Target, a Myb/SANT-like domain-containing protein from Oleaceae: MEAMSWSDQNEHVFIGILYDDVKVGKLHCSTFTKDDWGKINQEMIVVTKSDFGIERLKGKWNCLRNVHRLFSDLLGHTGVTWDPNTNQVNAIEEIWQHFFTINKRNHTTFRREGCKHYELLGEIFSGSTTTEGLGNVSTQLPPTS

Starting design, a 63-residue minibinder: NPLSEDTRYLALRERLAKLPTEELERIVEEMARDPGRLASYERAAVYQVLRAKRREAAEEAAQ

Predicted complex (target, then binder):
Amino acid sequence: MEAMSWSDQNEHVFIGILYDDVKVGKLHCSTFTKDDWGKINQEMIVVTKSDFGIERLKGKWNCLRNVHRLFSDLLGHTGVTWDPNTNQVNAIEEIWQHFFTINKRNHTTFRREGCKHYELLGEIFSGSTTTEGLGNVSTQLPPTS
Amino acid sequence: NPLSEDTRYLALRERLAKLPTEELERIVEEMARDPGRLASYERAAVYQVLRAKRREAAEEAAQ
Repeated sequence: MEAMSWSDQNEHVFIGILYDDVKVGKLHCSTFTKDDWGKINQEMIVVTKSDFGIERLKGKWNCLRNVHRLFSDLLGHTGVTWDPNTNQVNAIEEIWQHFFTINKRNHTTFRREGCKHYELLGEIFSGSTTTEGLGNVSTQLPPTS
Repeated sequence: NPLSEDTRYLALRERLAKLPTEELERIVEEMARDPGRLASYERAAVYQVLRAKRREAAEEAAQ
């Protein structure tokens, strides 16, 4: 699913659209309406010149949500640190082996390169107060830098 | 300590939002001719601001 037509730039465009729609209050009960998905798809076509289709957009949405949840769980563990500027995650081998038993694929990626777009995904998926945008977010995202 | 890419992306969007739509369209054309000139997050910011301006204009025309 993700391998088809999902360039880094198209992914970033999608995240930007999601971010803006969440900020204006379109996300209700952790979901967008059918009408909202149609509008998101049209906006993706205009910008990317590619018709991903609503099902591929929903699939990517679910993938991004899962990645955000897994990385948040990782960062919540005692002994794990993250530098948002380099996207480096530091932990001892025992901790990594523990997370590999939970989900090896994602945690191998996190060990190698962190979580791309983690702060933006937090604004989309965390469900915290809408008055705490990234510009004023010292307490919204990861526990340490 | 440099800022995260996400923070730089959002800051850039705020600055780009002050430009008229026509200027953003010229930037998009320049990016098409030389995509390596800007970082990926910078190109995404340009597209998103242009999208937001066009969406707002379409909403106004529909009133």

The site on the target is mostly helical, running from Asp8 to Asp20 and taking in Glu43, Val46, Val47, Glu119 and Leu120. Loops add Pro84, Asn85 and His117. The binder meets it with an N-terminal loop and helices 1 and 3. All structures and binding effects here come from computation, with nothing measured. Each round mutates the binder and compares it with the baseline, the best design so far.

Problem: Which way does affinity move with P2I?

Solution: It is predicted to stay put. Pro2, in the binder's opening loop, rests against the target's Asn85 and hydrogen bonds to it through the backbone. Isoleucine gives up the packing but keeps the bond, which suggests the main chain matters more here. The baseline stands.

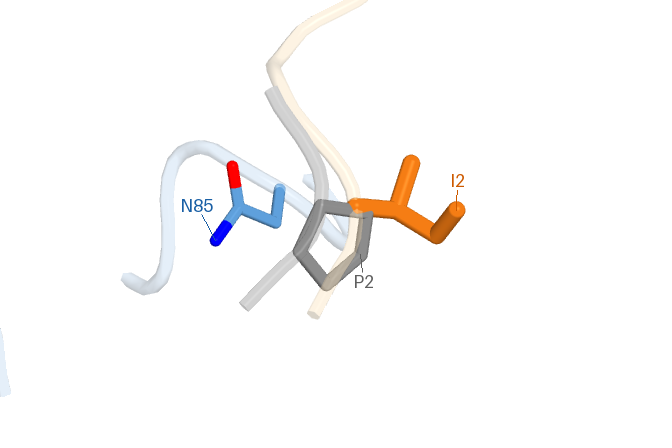
P2I beside the target's Asn85, with the old side chain in gray, the new one in orange and target residues in blue. In every panel, a dashed line is a polar contact in that particular model; the text counts only contacts that most of the models share.

Problem: What does E22S do to binding?

Solution: It leaves predicted binding about the same. Position 22 is in the binder's helix 2, where neither glutamate nor serine makes lasting contact with the target. Glu22 stays.

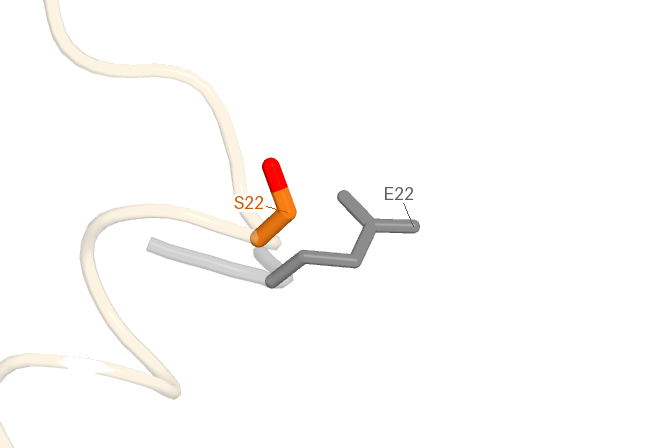
E22S, with no target residue near enough to draw.

Problem: Quick check on A44H: gain, loss or wash?

Solution: A predicted loss. Ala44, in the binder's helix 3, sits against the target's His12. Histidine also reaches the target's Gln9 and Val13, but the binder shifts. Its Asp6 and Thr7 gain hydrogen bonds, while Arg43 loses its bond to the target's Gln9 and Tyr47 leaves the target's Val47. The ring is probably too bulky for this spot, and Ala44 stays.

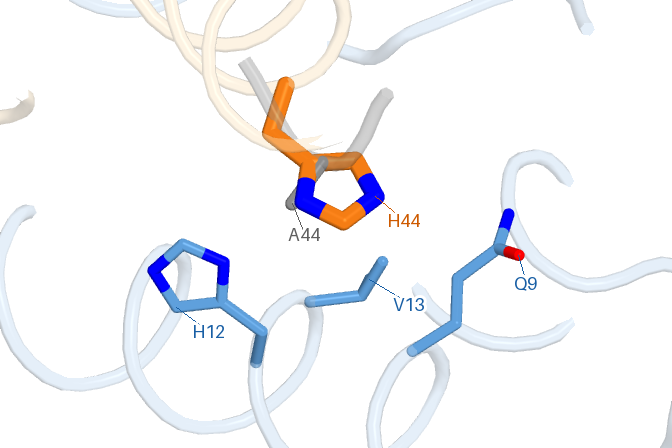
A44H with the target's Gln9, His12 and Val13.

Problem: Where does D6A take affinity?

Solution: Downward, in the prediction. Asp6, in the binder's helix 1, lies against the target's His117, Glu119 and Leu120, and hydrogen bonds to the backbone of the last two. Alanine removes a negative charge close to Glu119, but also both bonds and the His117 contact. A new bond from the binder's Ser40 to the backbone of the target's Asp8 apparently cannot compensate. Asp6 is retained.

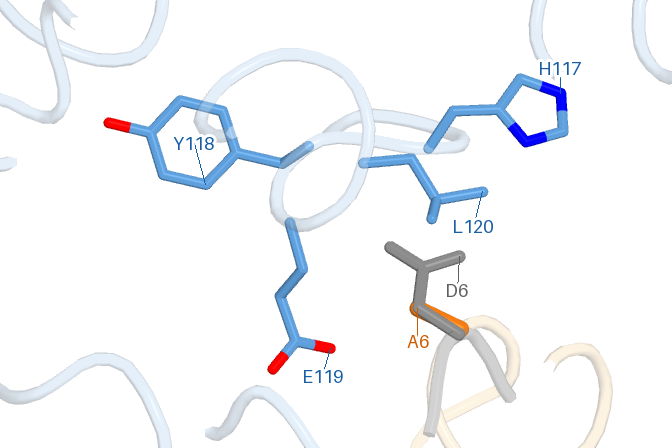
D6A with the target's His117, Tyr118, Glu119 and Leu120.

Problem: How does Y47L affect binding?

Solution: It enhances predicted binding. Tyr47, in the binder's helix 3, packs only against the target's Val47. Leucine keeps that contact and adds the target's Gln9 and Val13. Next door, the binder's Gln48 now touches the target's Ile17 and hydrogen bonds to its Asp20. A compact, branched side chain seems to fit between the valines better than a flat ring. Y47L joins the baseline.

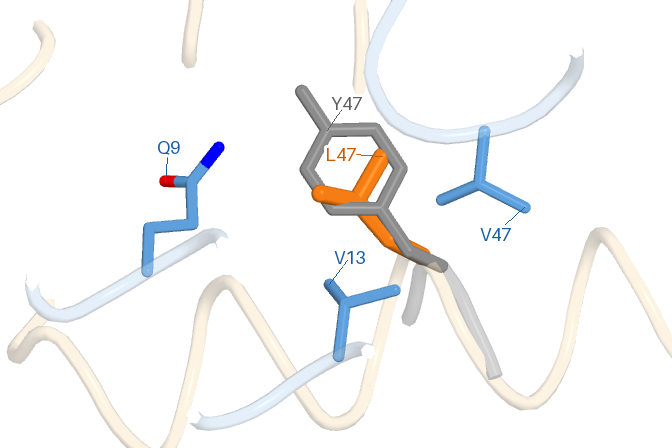
Y47L with the target's Gln9, Val13 and Val47.

Problem: Is S4K a gain, a loss or a wash?

Solution: A large predicted loss. The binder's loop residue Ser4 touches the target's Pro84, bonds to Asn85 through its backbone and hydrogen bonds to Glu119. Lysine might look like a natural partner for that glutamate, yet it only grazes Asn85. The binder's Pro2 also loses its hydrogen bond, and Leu47 and Gln48 each lose a contact, though Asp6 gains a bond to the target's His117. The long side chain probably unseats the loop. Ser4 stays.

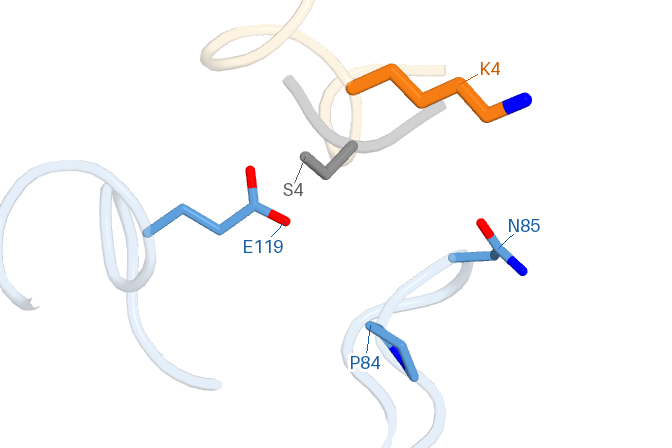
S4K with the target's Pro84, Asn85 and Glu119.

Problem: In which direction does D6N/S40G move affinity?

Solution: Sharply downward, as modelled. The binder's Asn6 keeps aspartate's packing and sheds its charge, but makes neither hydrogen bond to the target's backbone. In helix 3, Ser40 only brushes the target's Asp8 and Gln9, and glycine has no lasting contact and may loosen the helix. The binder's Ser4 and Gln48 lose contacts too. The cost cannot be divided between the two mutations, and neither is kept.

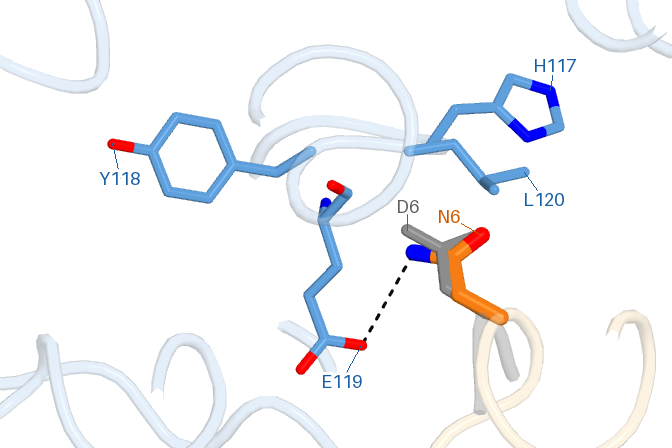
D6N with the target's His117, Tyr118, Glu119 and Leu120.

Problem: What happens to binding with Y9P?

Solution: It is predicted to suffer badly. Tyr9, in the binder's helix 1, spans the target's His12 and Leu120. With proline, no reliable bound arrangement emerges, so there are no new contacts to read. Proline removes the aromatic ring and cannot donate the backbone hydrogen bond a helix needs, and either could be responsible. Tyr9 remains.

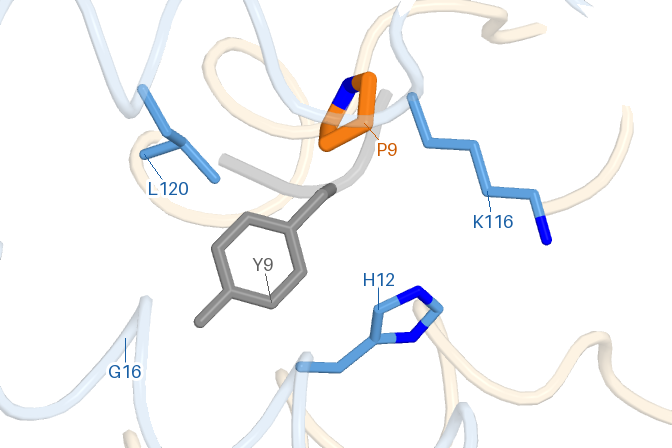
Y9P with the target's His12, Gly16, Lys116 and Leu120.

Problem: Gain, loss or wash for D6T?

Solution: A computed loss. Threonine still touches the target's Glu119 and Leu120, but lacks aspartate's hydrogen bonds and its contact with His117. The binder's Ser4 also lifts off the target's Pro84, and its Leu10 off Leu120. Threonine's branch so near the backbone may disturb the neighbors. The baseline is unchanged.

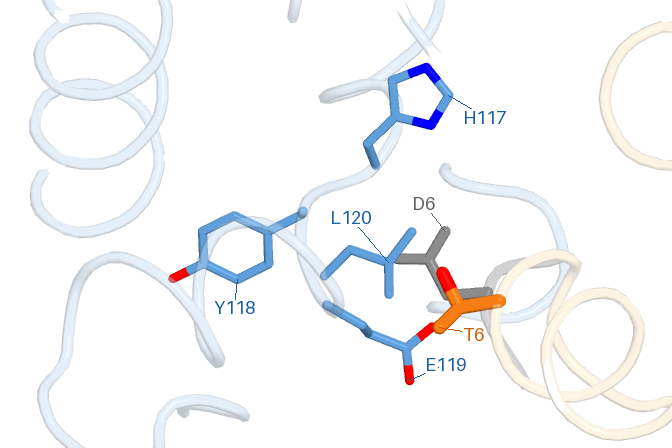
D6T with the target's His117, Tyr118, Glu119 and Leu120.

Problem: Which way does D6S send affinity?

Solution: Upward, by prediction. Serine packs against the target's Glu119 and Leu120, giving up aspartate's charge, hydrogen bonds and His117 contact. Along the binder's helix 3, Ser40, Tyr41 and Gln48 pick up the target's Asp8, His12 and Val13 respectively, while Leu47 leaves Gln9 and Gln48 leaves Ile17 and its bond to Gly16.

Alanine and threonine also remove the charge and touch the same two residues, so the local contacts don't explain why serine fares better. Being both polar and unbranched may help near the start of a helix. D6S is carried forward.

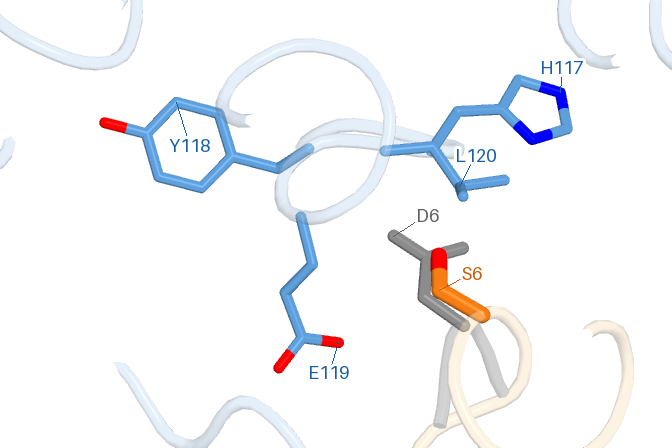
D6S with the target's His117, Tyr118, Glu119 and Leu120.

Problem: What is the effect of S4H/R51I on binding?

Solution: It strongly impairs predicted binding. In the binder's loop, His4 keeps serine's contact with the target's Pro84 and its hydrogen bond to Glu119, but neighboring Pro2 loses its bond to Asn85. In helix 3, Ile51 packs on the target's Val46 and Val47 as arginine does, but cannot make the salt bridge to Glu43. The binder's Gln48 also leaves the target's Gly16. A crowded loop, the missing charge pair or both could be at fault. Both mutations are dropped.

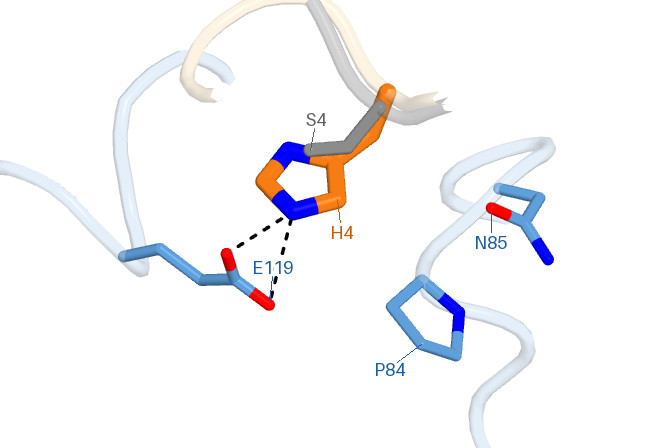
S4H with the target's Pro84, Asn85 and Glu119.

Problem: Does Q48L/E60R come out as a gain, a loss or a wash?

Solution: A predicted gain. The binder's Gln48 lies on the target's Val13 and Gly16. Leucine keeps both and adds Ile17 and Val47, a nonpolar patch well suited to a hydrocarbon side chain. Position 60, farther along helix 3, has no lasting target contact as either residue, although arginine could help at a distance against this acidic site. The contacts point toward leucine, but neither mutation is tested alone. Both enter the baseline.

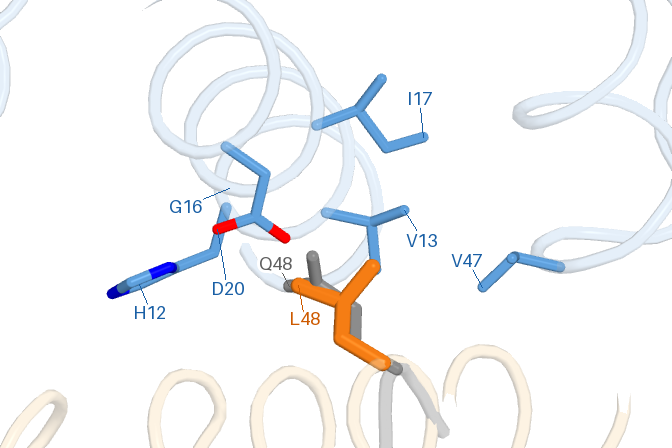
Q48L with the target's His12, Val13, Gly16, Ile17, Asp20 and Val47.

Problem: How does affinity move with S40A?

Solution: Hardly at all, in the model. Serine and alanine both rest against the target's Asp8, so the hydroxyl at this helix 3 position appears dispensable. The binder keeps Ser40.

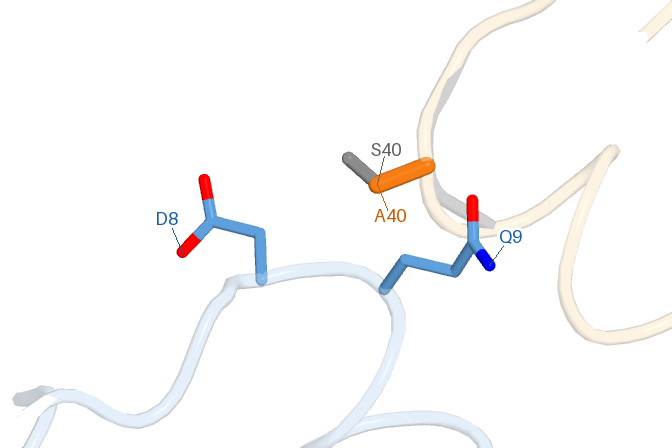
S40A with the target's Asp8 and Gln9.

Problem: What does R43P mean for binding?

Solution: Weaker predicted binding. Arg43, in the binder's helix 3, both touches and hydrogen bonds to the target's Gln9. Proline keeps only the packing and may strain the helix. The binder's Ser40 and Tyr41 lose their contacts, and Pro2 loses its hydrogen bond. New bonds from its Glu5 and Ser6 to the target's backbone at His117 and Leu120 seem insufficient to offset this. Arg43 stays.

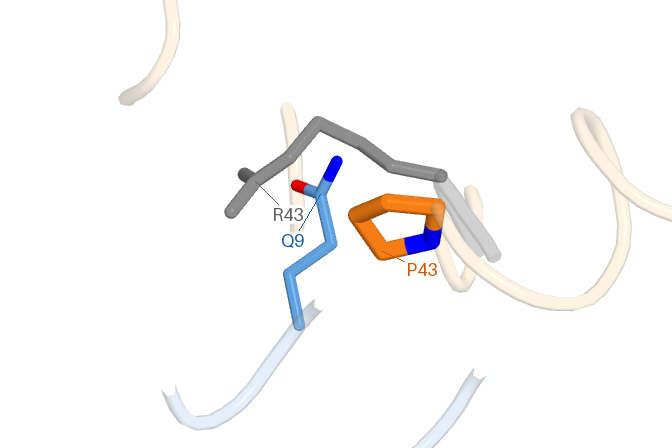
R43P with the target's Gln9.

Problem: Quick check on Y41F: gain, loss or wash?

Solution: A predicted wash. Either ring at this position in the binder's helix 3 packs against the target's His12, suggesting that tyrosine's hydroxyl adds little. Tyr41 is retained.

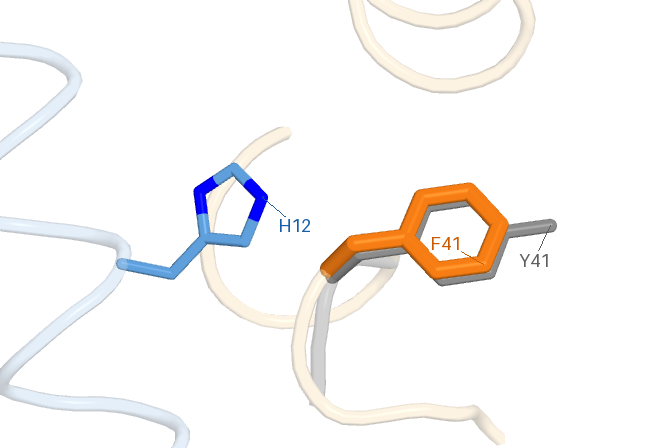
Y41F with the target's His12.

Problem: Where does affinity go with L3P?

Solution: Nowhere much, as computed. The binder's residue 3 only skims the target's Asn85, whether it is leucine or proline. A loop with so little contact to lose probably accommodates proline more easily than a helix does. Leu3 stays.

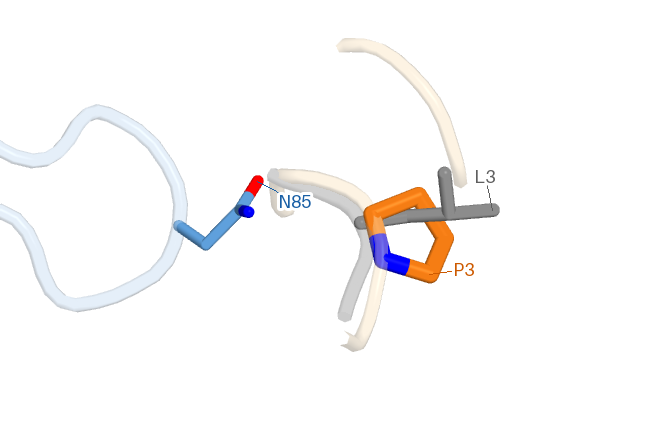
L3P with the target's Asn85.

Problem: How does R13H change binding?

Solution: It impairs predicted binding. Arg13, in the binder's helix 1, forms a salt bridge with the target's Asp20. Histidine is shorter and mostly neutral, and it scarcely reaches the aspartate. The lost charge pair is the likely cause, and the baseline keeps Arg13.

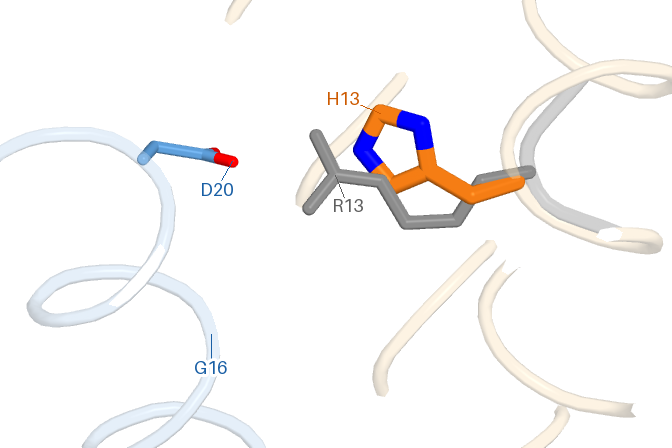
R13H with the target's Gly16 and Asp20.

Problem: And R13G: gain, loss or wash?

Solution: A predicted loss. Glycine removes the salt bridge to the target's Asp20, leaves no lasting contact and may make the binder's helix 1 less stable. Since histidine and glycine both lose the bridge and both fare worse, arginine's reach and charge probably matter. Arg13 remains.

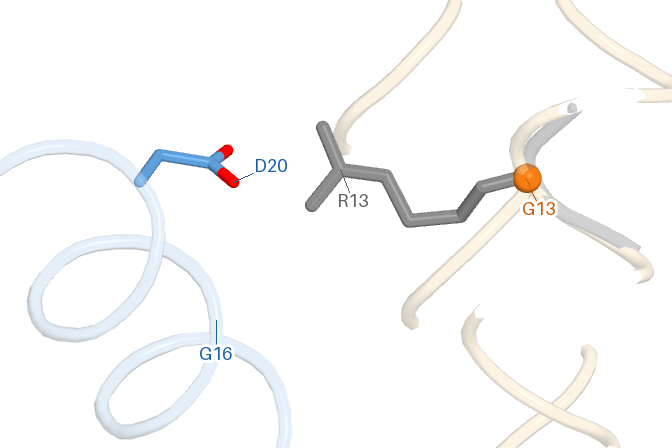
R13G with the target's Gly16 and Asp20.

The best design overall carries D6S/Y47L/Q48L/E60R. It is predicted to bind far better than the starting design, and its interface is modelled with confidence.

Final design: NPLSESTRYLALRERLAKLPTEELERIVEEMARDPGRLASYERAAVLLVLRAKRREAAERAAQ

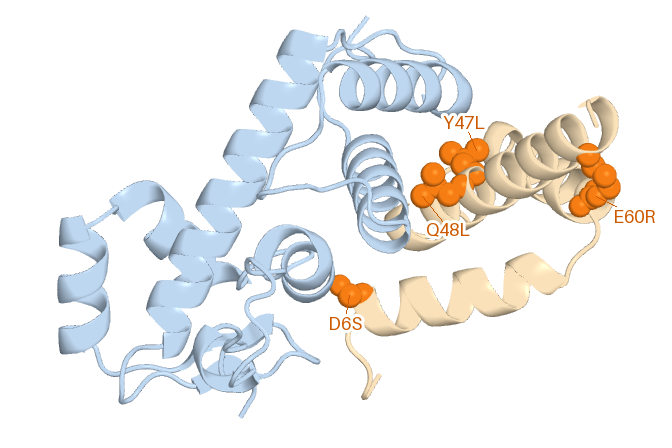
The final complex, with the target in pale blue, the binder in pale orange and side chains that differ from the start as orange spheres.

So what does this target want? The predictions favor a nonpolar center, with leucines at binder positions 47 and 48 covering the target's Val13, Gly16, Ile17 and Val47, and a small residue such as alanine at 44. The target's His12 is met by binder rings at 9 and 41, and either tyrosine or phenylalanine serves at 41. The binder's Tyr9 and Leu10 cover the target's Leu120.

Around that center, the predictions favor long, positive side chains. The binder's Arg13 pairs with the target's Asp20, and its Arg43 hydrogen bonds to Gln9. Its Arg51 and Arg55 both pair with the target's Glu43, though neither is tested alone. Near the target's Asn85 and Glu119, serine is the preferred residue among those tried at binder positions 4 and 6. Positions 2, 3, 22 and 40 tolerate the single swaps made there.

The predictions argue against a long side chain at binder position 4, bulk at 44, alanine or threonine at 6, proline at the helical positions 9 and 43, and giving up the salt bridge at 13.